The target is translation initiation factor IF-1 from Acidobacteriota.

Target sequence: MAAEPAVVIEILPSAAYRVELGNREQVVAHLAPGRQRNFVRLRVRDEVLVERTALDPARARIVELVRGRANEPGS

Starting binder sequence: SREEAAREIRTRIRDVNDVLDEIEEALASGKISKAEARYLRTQLKDIRFWLELLLRNVGSPDLRRDYIRVMRHYEAVKGRFLNLLAAQ

Folding the sequences together gives this model.
Amino acid sequence: MAAEPAVVIEILPSAAYRVELGNREQVVAHLAPGRQRNFVRLRVRDEVLVERTALDPARARIVELVRGRANEPGS
Amino acid sequence: SREEAAREIRTRIRDVNDVLDEIEEALASGKISKAEARYLRTQLKDIRFWLELLLRNVGSPDLRRDYIRVMRHYEAVKGRFLNLLAAQ
């Protein structure tokens, strides 16, 4: 399905994240598997792309990190 | 639709296969033990079996309930694996 933007609002146990979608809905999301993705640790306020799931609307797959805290100016 | 559900299930099977590959790489690099890899592999193969069964039966009236149960098991197993990697 098409990916949509979301923002990490909470870090949960076991590499889960609560994210807020553009429509203000909050869902639990997990990074899609992959070596680069599995070694990325997301932080609150990170901007990601997520894929919603039709069978389980309370969950999403995080497929990309768009903007992270490490991108702050002056770093 | 059945097509959307099938596509979602196929994506999850691909995800399980990717985690299985990552487990083998972690084992080969010494990041997890043989016992840990065996446990995780067994769980993920069981999860894949159920996803494949659901894919063959996307018309089942229990599809959503069964899919959610399998995916919660997947989340727990993947979480266990990622926690083991983080302890390194």
């Amino acid at each position: 399905m098409a990916a949509e933007p979301a923002v990490v609002i909470e870090i949960l146990p076991s590499a889960a994240y609560r994210v807020e979608l553009g429509n203000r809905e909050q869902v639990v999301a997990h990074l899609a598997p992959g070596r680069q993705r599995n070694f990325v640790r997301l932080r609150v306020r990170d901007e990601v792309l997520v894929e919603r799931t039709a069978l389980d609307p309370a969950r999403a797959r995080i497929v990309e990190l768009v903007r992270g805290r490490a991108n702050e100016p002056g770093s | 639709s059945r097509e959307e559900a099938a596509r979602e299930i196929r994506t999850r099977i691909r995800d399980v296969n990717d985690v299985l590959d990552e487990i083998e790489e972690a084992l080969a690099s010494g990041k997890i033990s043989k016992a840990e890899a065996r446990y995780l592999r067994t769980q993920l193969k069981d999860i894949r079996f159920w996803l494949e069964l659901l894919l063959r039966n996307v018309g089942s009236p229990d599809l959503r309930r069964d899919y959610i149960r399998v995916m919660r098991h997947y989340e727990a197993v993947k979480g266990r694996f990622l926690n083991l990697l983080a302890a390194q």

All structures and outcomes here are computed predictions, plausible but not verified by measurement.

Q: What happens when binder Arg12, in helix 1, changes to Val?

A: Predicted affinity falls sharply. Arg12 lies against target Arg61 despite their like charges, and with Val the binder has no reliable placement. Removing an apparent repulsion need not help, and the starting design remains the running best.

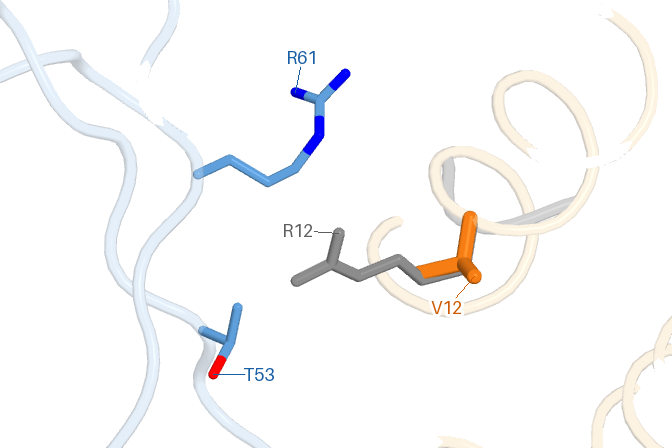
Arg12 to Val, overlaid on the earlier pose near target Thr53 and Arg61, with the old side chain gray, the new one orange and target residues blue. Dashes in these pictures mark polar contacts in a single prediction; a bond that most other predictions lack is treated as absent in the text.

Q: How does Leu82 to His, in binder helix 3, fare?

A: Predicted affinity is higher. Leu only grazes target Ala15 and Asn38, whereas His rests against Ala15, and binder Asp18 gains contact with target Gly34. The flat, polar ring may fit this loop surface better. His82 is carried forward.

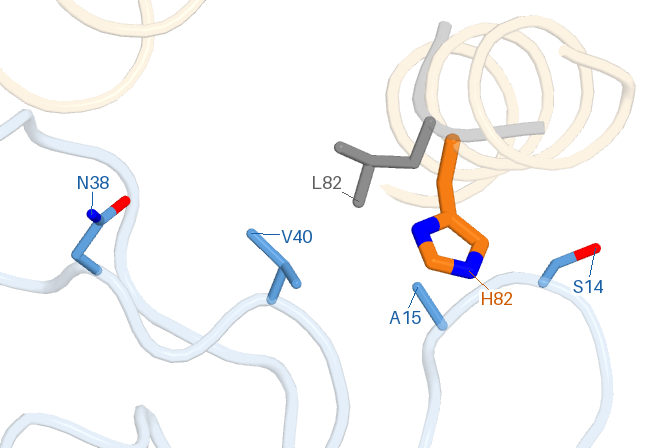
Leu82 to His, with target Ser14, Ala15, Asn38 and Val40.

Q: What follows from combining Arg7 to Tyr, Ile9 to Val and Arg12 to Asn in binder helix 1?

A: This candidate is far inferior by the score. Beforehand, Arg7 brushes target Met1, Ile9 meets target Leu55, and Arg12 sits near target Arg61. Afterward no dependable complex emerges, and the loss cannot be assigned to any one substitution. None is kept.

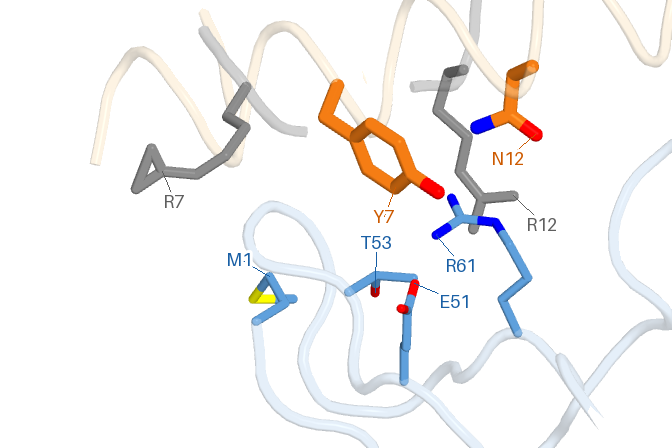
Arg12 to Asn and Arg7 to Tyr, with target Met1, Glu51, Thr53 and Arg61.

Q: What about Glu8 to Asp, Asp18 to Asn and Glu22 to Asp together in binder helix 1?

A: Predicted affinity is about the same. Asp8 preserves the contacts with target Thr53 and Leu55 and the hydrogen bonds to the Ala54 and Leu55 backbone. Asn18 keeps target Pro33 but loses Gly34, while Asp22 retains the bond to the Gly34 backbone and adds one to target Asn38. These conservative substitutions may offset one another or simply matter little, and the running best stands.

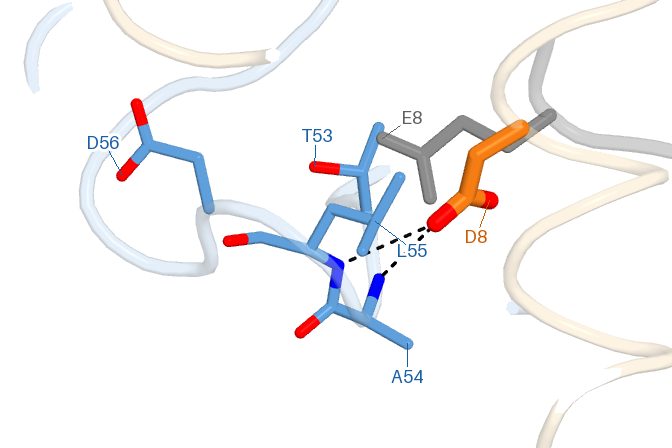
Glu8 to Asp, with target Thr53, Ala54, Leu55 and Asp56.

Q: What does binder Asp18 to Ser do alone?

A: The score hardly moves. Ser still touches target Pro33 but no longer Gly34, suggesting that neither that lost contact nor the negative charge contributes much. Asp18 stays.

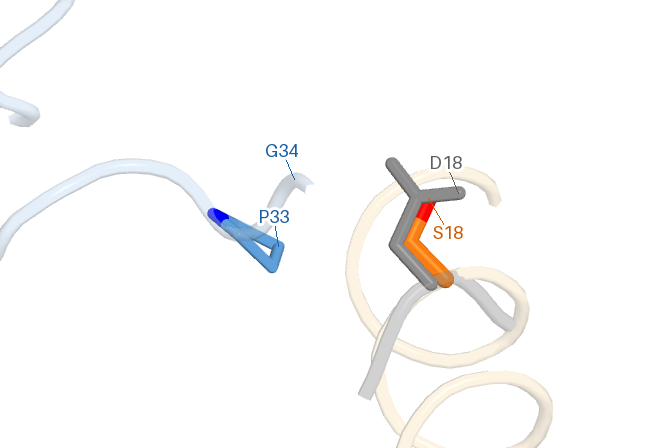
Asp18 to Ser, with target Pro33 and Gly34.

Q: How does binder Glu22 to Leu compare with the running best?

A: Predicted affinity holds level. Leu cannot make Glu's hydrogen bond to the target Gly34 backbone and only skims Pro33. That bond seems dispensable, perhaps because water competes for it. The substitution is not adopted.

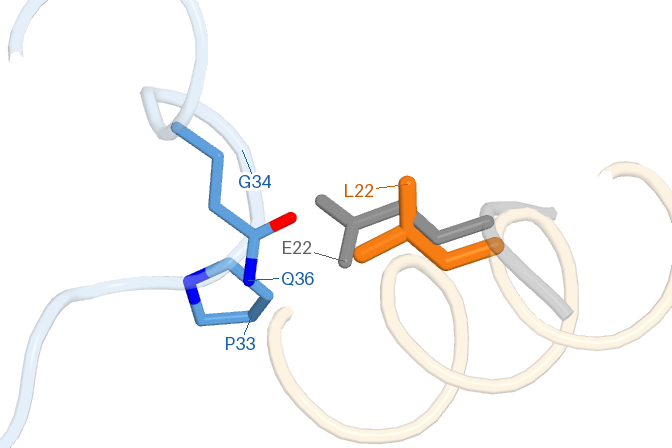
Glu22 to Leu, with target Pro33, Gly34 and Gln36.

Q: What is the effect of Glu75 to Arg in binder helix 3?

A: Predicted affinity is much lower. Glu75 lies against target strand residues His30 and Arg59, forming a salt bridge with the latter. Arg touches both but puts positive charge beside positive charge. Binder Arg72 also loses its salt bridge to target Asp56, and binder Arg64 its hydrogen bond to the target Ala54 backbone. The reversal probably disturbs a wider network, and Glu75 stays.

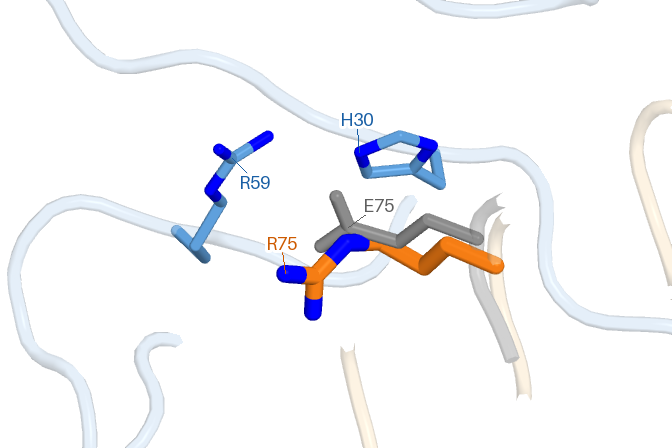
Glu75 to Arg, with target His30 and Arg59.

Q: What happens with binder Arg12 to Glu?

A: The candidate is far inferior by the score and is dropped. An acid might be expected to attract target Arg61 where Arg12 repels it, yet the binder can no longer be placed with confidence. The contacts do not explain why.

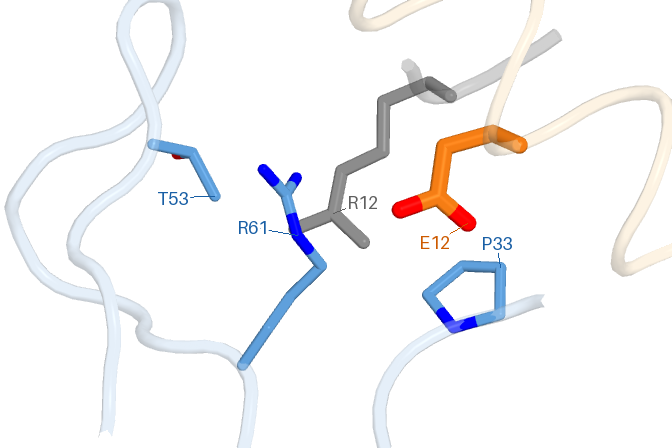
Arg12 to Glu, with target Pro33, Thr53 and Arg61.

Q: How does Glu25 to Leu, in binder helix 1, turn out?

A: Predicted affinity is essentially unchanged. Glu25 pairs with target Arg35 in the starting design but has no persistent contact in the running best, and Leu makes none either. Binder Asp18 loses target Gly34 without evident cost. Position 25 appears peripheral, and Glu remains.

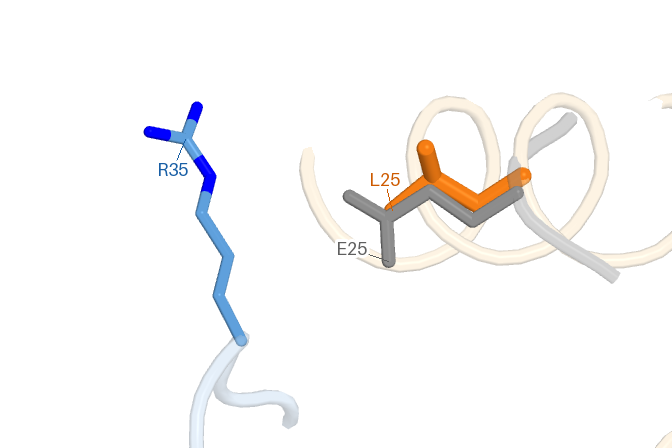
Glu25 to Leu, with target Arg35.

Q: What comes of Asp15 to Met in binder helix 1?

A: Predicted affinity falls steeply. Asp15 touches target Pro33 and forms a salt bridge with target Arg61, whereas the Met candidate finds no convincing position. A longer, neutral side chain cannot supply that charge pairing, which is a likely cause. Asp15 is retained.

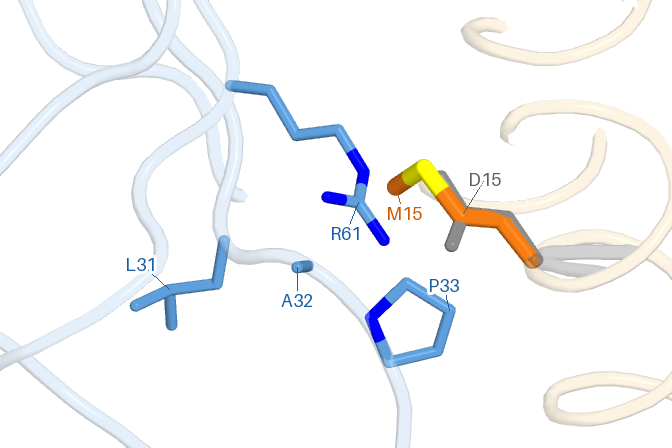
Asp15 to Met, overlaid on the earlier pose, with target Leu31, Ala32, Pro33 and Arg61.

Q: What comes of Lys78 to Tyr in binder helix 3?

A: Predicted affinity rises. Like Lys, Tyr hydrogen-bonds to the backbone of target Leu31, and it also settles against target Ala15 and His30. The ring plausibly buries more surface while preserving the polar link. This candidate becomes the running best.

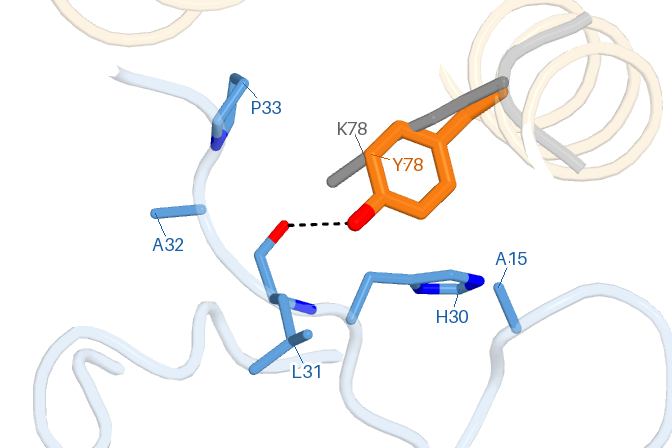
Lys78 to Tyr, with target Ala15, His30, Leu31, Ala32 and Pro33.

Q: Where does Thr11 to Asn, in binder helix 1, leave the design?

A: It is inferior by the score. Thr11 leans on target Arg61, while Asn makes no lasting contact, and binder Asp18 slips away from target Gly34. Thr's branched shape and methyl group may suit the arginine's flank better. Thr11 stays.

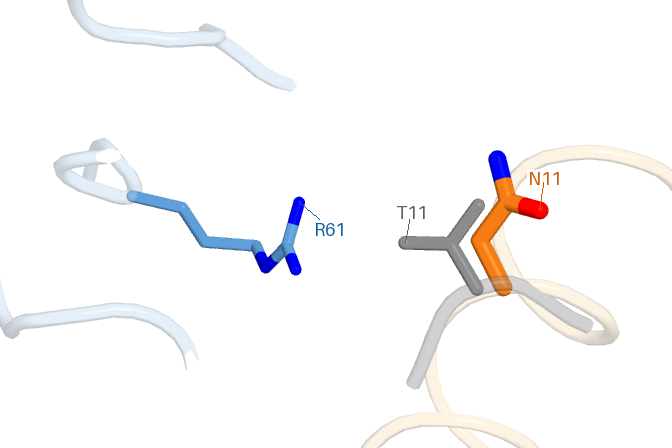
Thr11 to Asn, with target Arg61.

Q: What does binder Glu75 to Asp do?

A: Predicted affinity is far lower, so Glu is kept. Asp still touches target His30 and pairs with Arg59, but no longer nestles against that arginine, which binder Met71 now contacts and binder Arg12 approaches. Target Asp56 loses both its contact with binder Tyr67 and its salt bridge with binder Arg72. Charge alone seems insufficient, and Glu's extra reach probably matters.

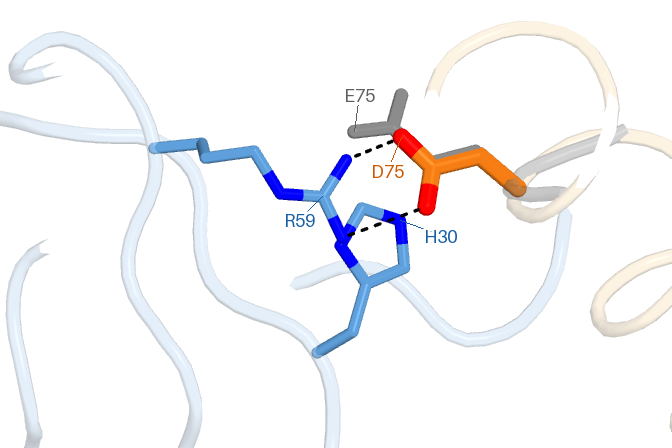
Glu75 to Asp, with target His30 and Arg59.

Q: And binder Glu75 to Met?

A: By the score, this candidate is greatly inferior, and it is set aside. Met keeps target His30 but loses Arg59, and binder Tyr67 and Arg72 again lose their links to target Asp56. Taken with Arg and Asp, this suggests the position needs both length and negative charge.

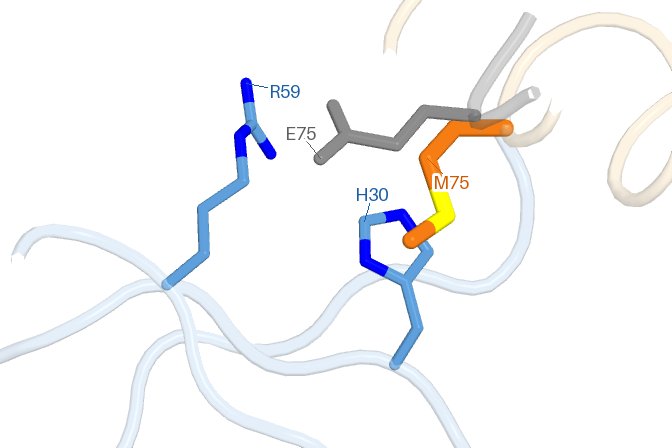
Glu75 to Met, with target His30 and Arg59.

Q: What results from Arg12 to Pro and Glu22 to Gly in binder helix 1, with Ala86 to Glu in helix 3?

A: The candidate is superior by the score, and all three substitutions are carried forward. Pro12 gives up the like-charge contact with target Arg61, Gly22 loses the bond to the target Gly34 backbone, and Glu86 just reaches target Arg41, where Ala had no regular partner. Binder Asn83 gains a hydrogen bond to target Ser14. Binder Glu8 shifts its packing from target Leu55 to Ala54, and binder Ala5 leaves Leu55.

No substitution can take the credit alone. Relief of repulsion is a doubtful explanation, since Val and Glu at position 12 fare so poorly, and Pro and Gly usually destabilize helices. The contacts leave this gain largely unexplained.

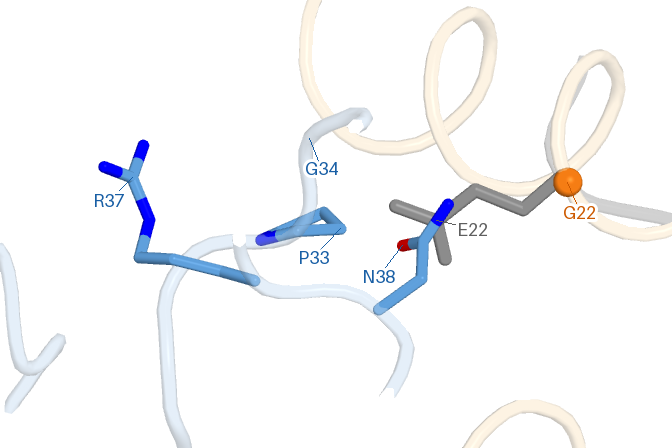
Glu22 to Gly, with target Pro33, Gly34, Arg37 and Asn38.

Q: How do binder Glu8 to Arg, Asp15 to Val and Glu75 to Ile fare together?

A: Predicted affinity falls a long way, and the running best stands. Beforehand, Glu8 hydrogen-bonds to the target Ala54 and Leu55 backbone, while Asp15 and Glu75 pair with target Arg61 and Arg59, respectively. The candidate yields no trustworthy bound arrangement. Losing those salt bridges is a plausible cause, though the individual effects are not separated.

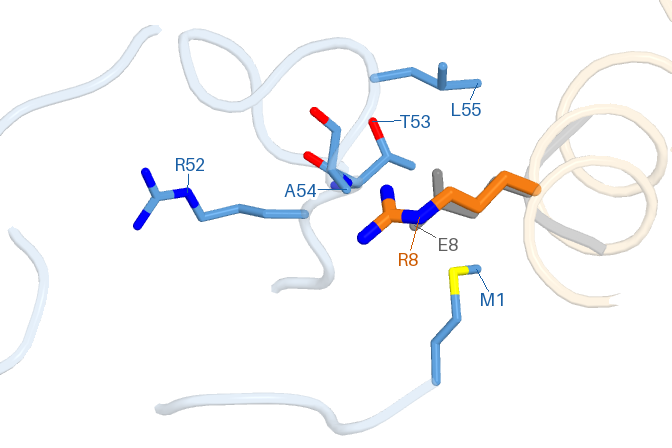
Glu8 to Arg, overlaid on the earlier pose, with target Met1, Arg52, Thr53, Ala54 and Leu55.

The overall best carries Arg12 to Pro, Glu22 to Gly, Lys78 to Tyr, Leu82 to His and Ala86 to Glu, and its predicted affinity is far higher than the starting design's.

Best binder sequence: SREEAAREIRTPIRDVNDVLDGIEEALASGKISKAEARYLRTQLKDIRFWLELLLRNVGSPDLRRDYIRVMRHYEAVYGRFHNLLEAQ

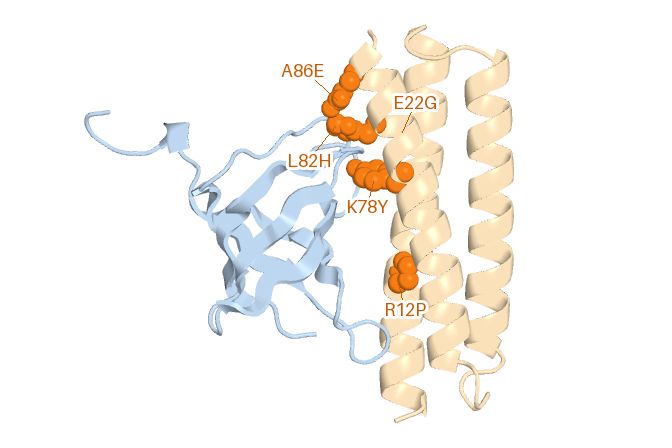
The whole final complex, with the target pale blue, the binder pale orange and side chains that differ from the start as orange spheres.

The predictions favor a binder that meets the target's strand arginines with acids: Asp15 for target Arg61 and Glu75 for target Arg59. Binder Thr11 also rests against Arg61, and binder Arg72 pairs with target Asp56. Binder Ile9, Leu63, Arg64 and Tyr67 offer nonpolar surface to target Leu55, though none is tested alone, while Glu or Asp at position 8 bonds to that loop's backbone.

Rings are favored at binder positions 78 and 82, near target Ala15, although Tyr78's contacts are not steady in the final complex. Positions 18, 22 and 25 tolerate change. The predictions argue against shortening, neutralizing or reversing the charge of binder Glu75, removing the acid at 15, or putting Asn at 11. Position 12 calls for caution, since Val and Glu are strongly disfavored and Pro is supported only alongside Gly22 and Glu86.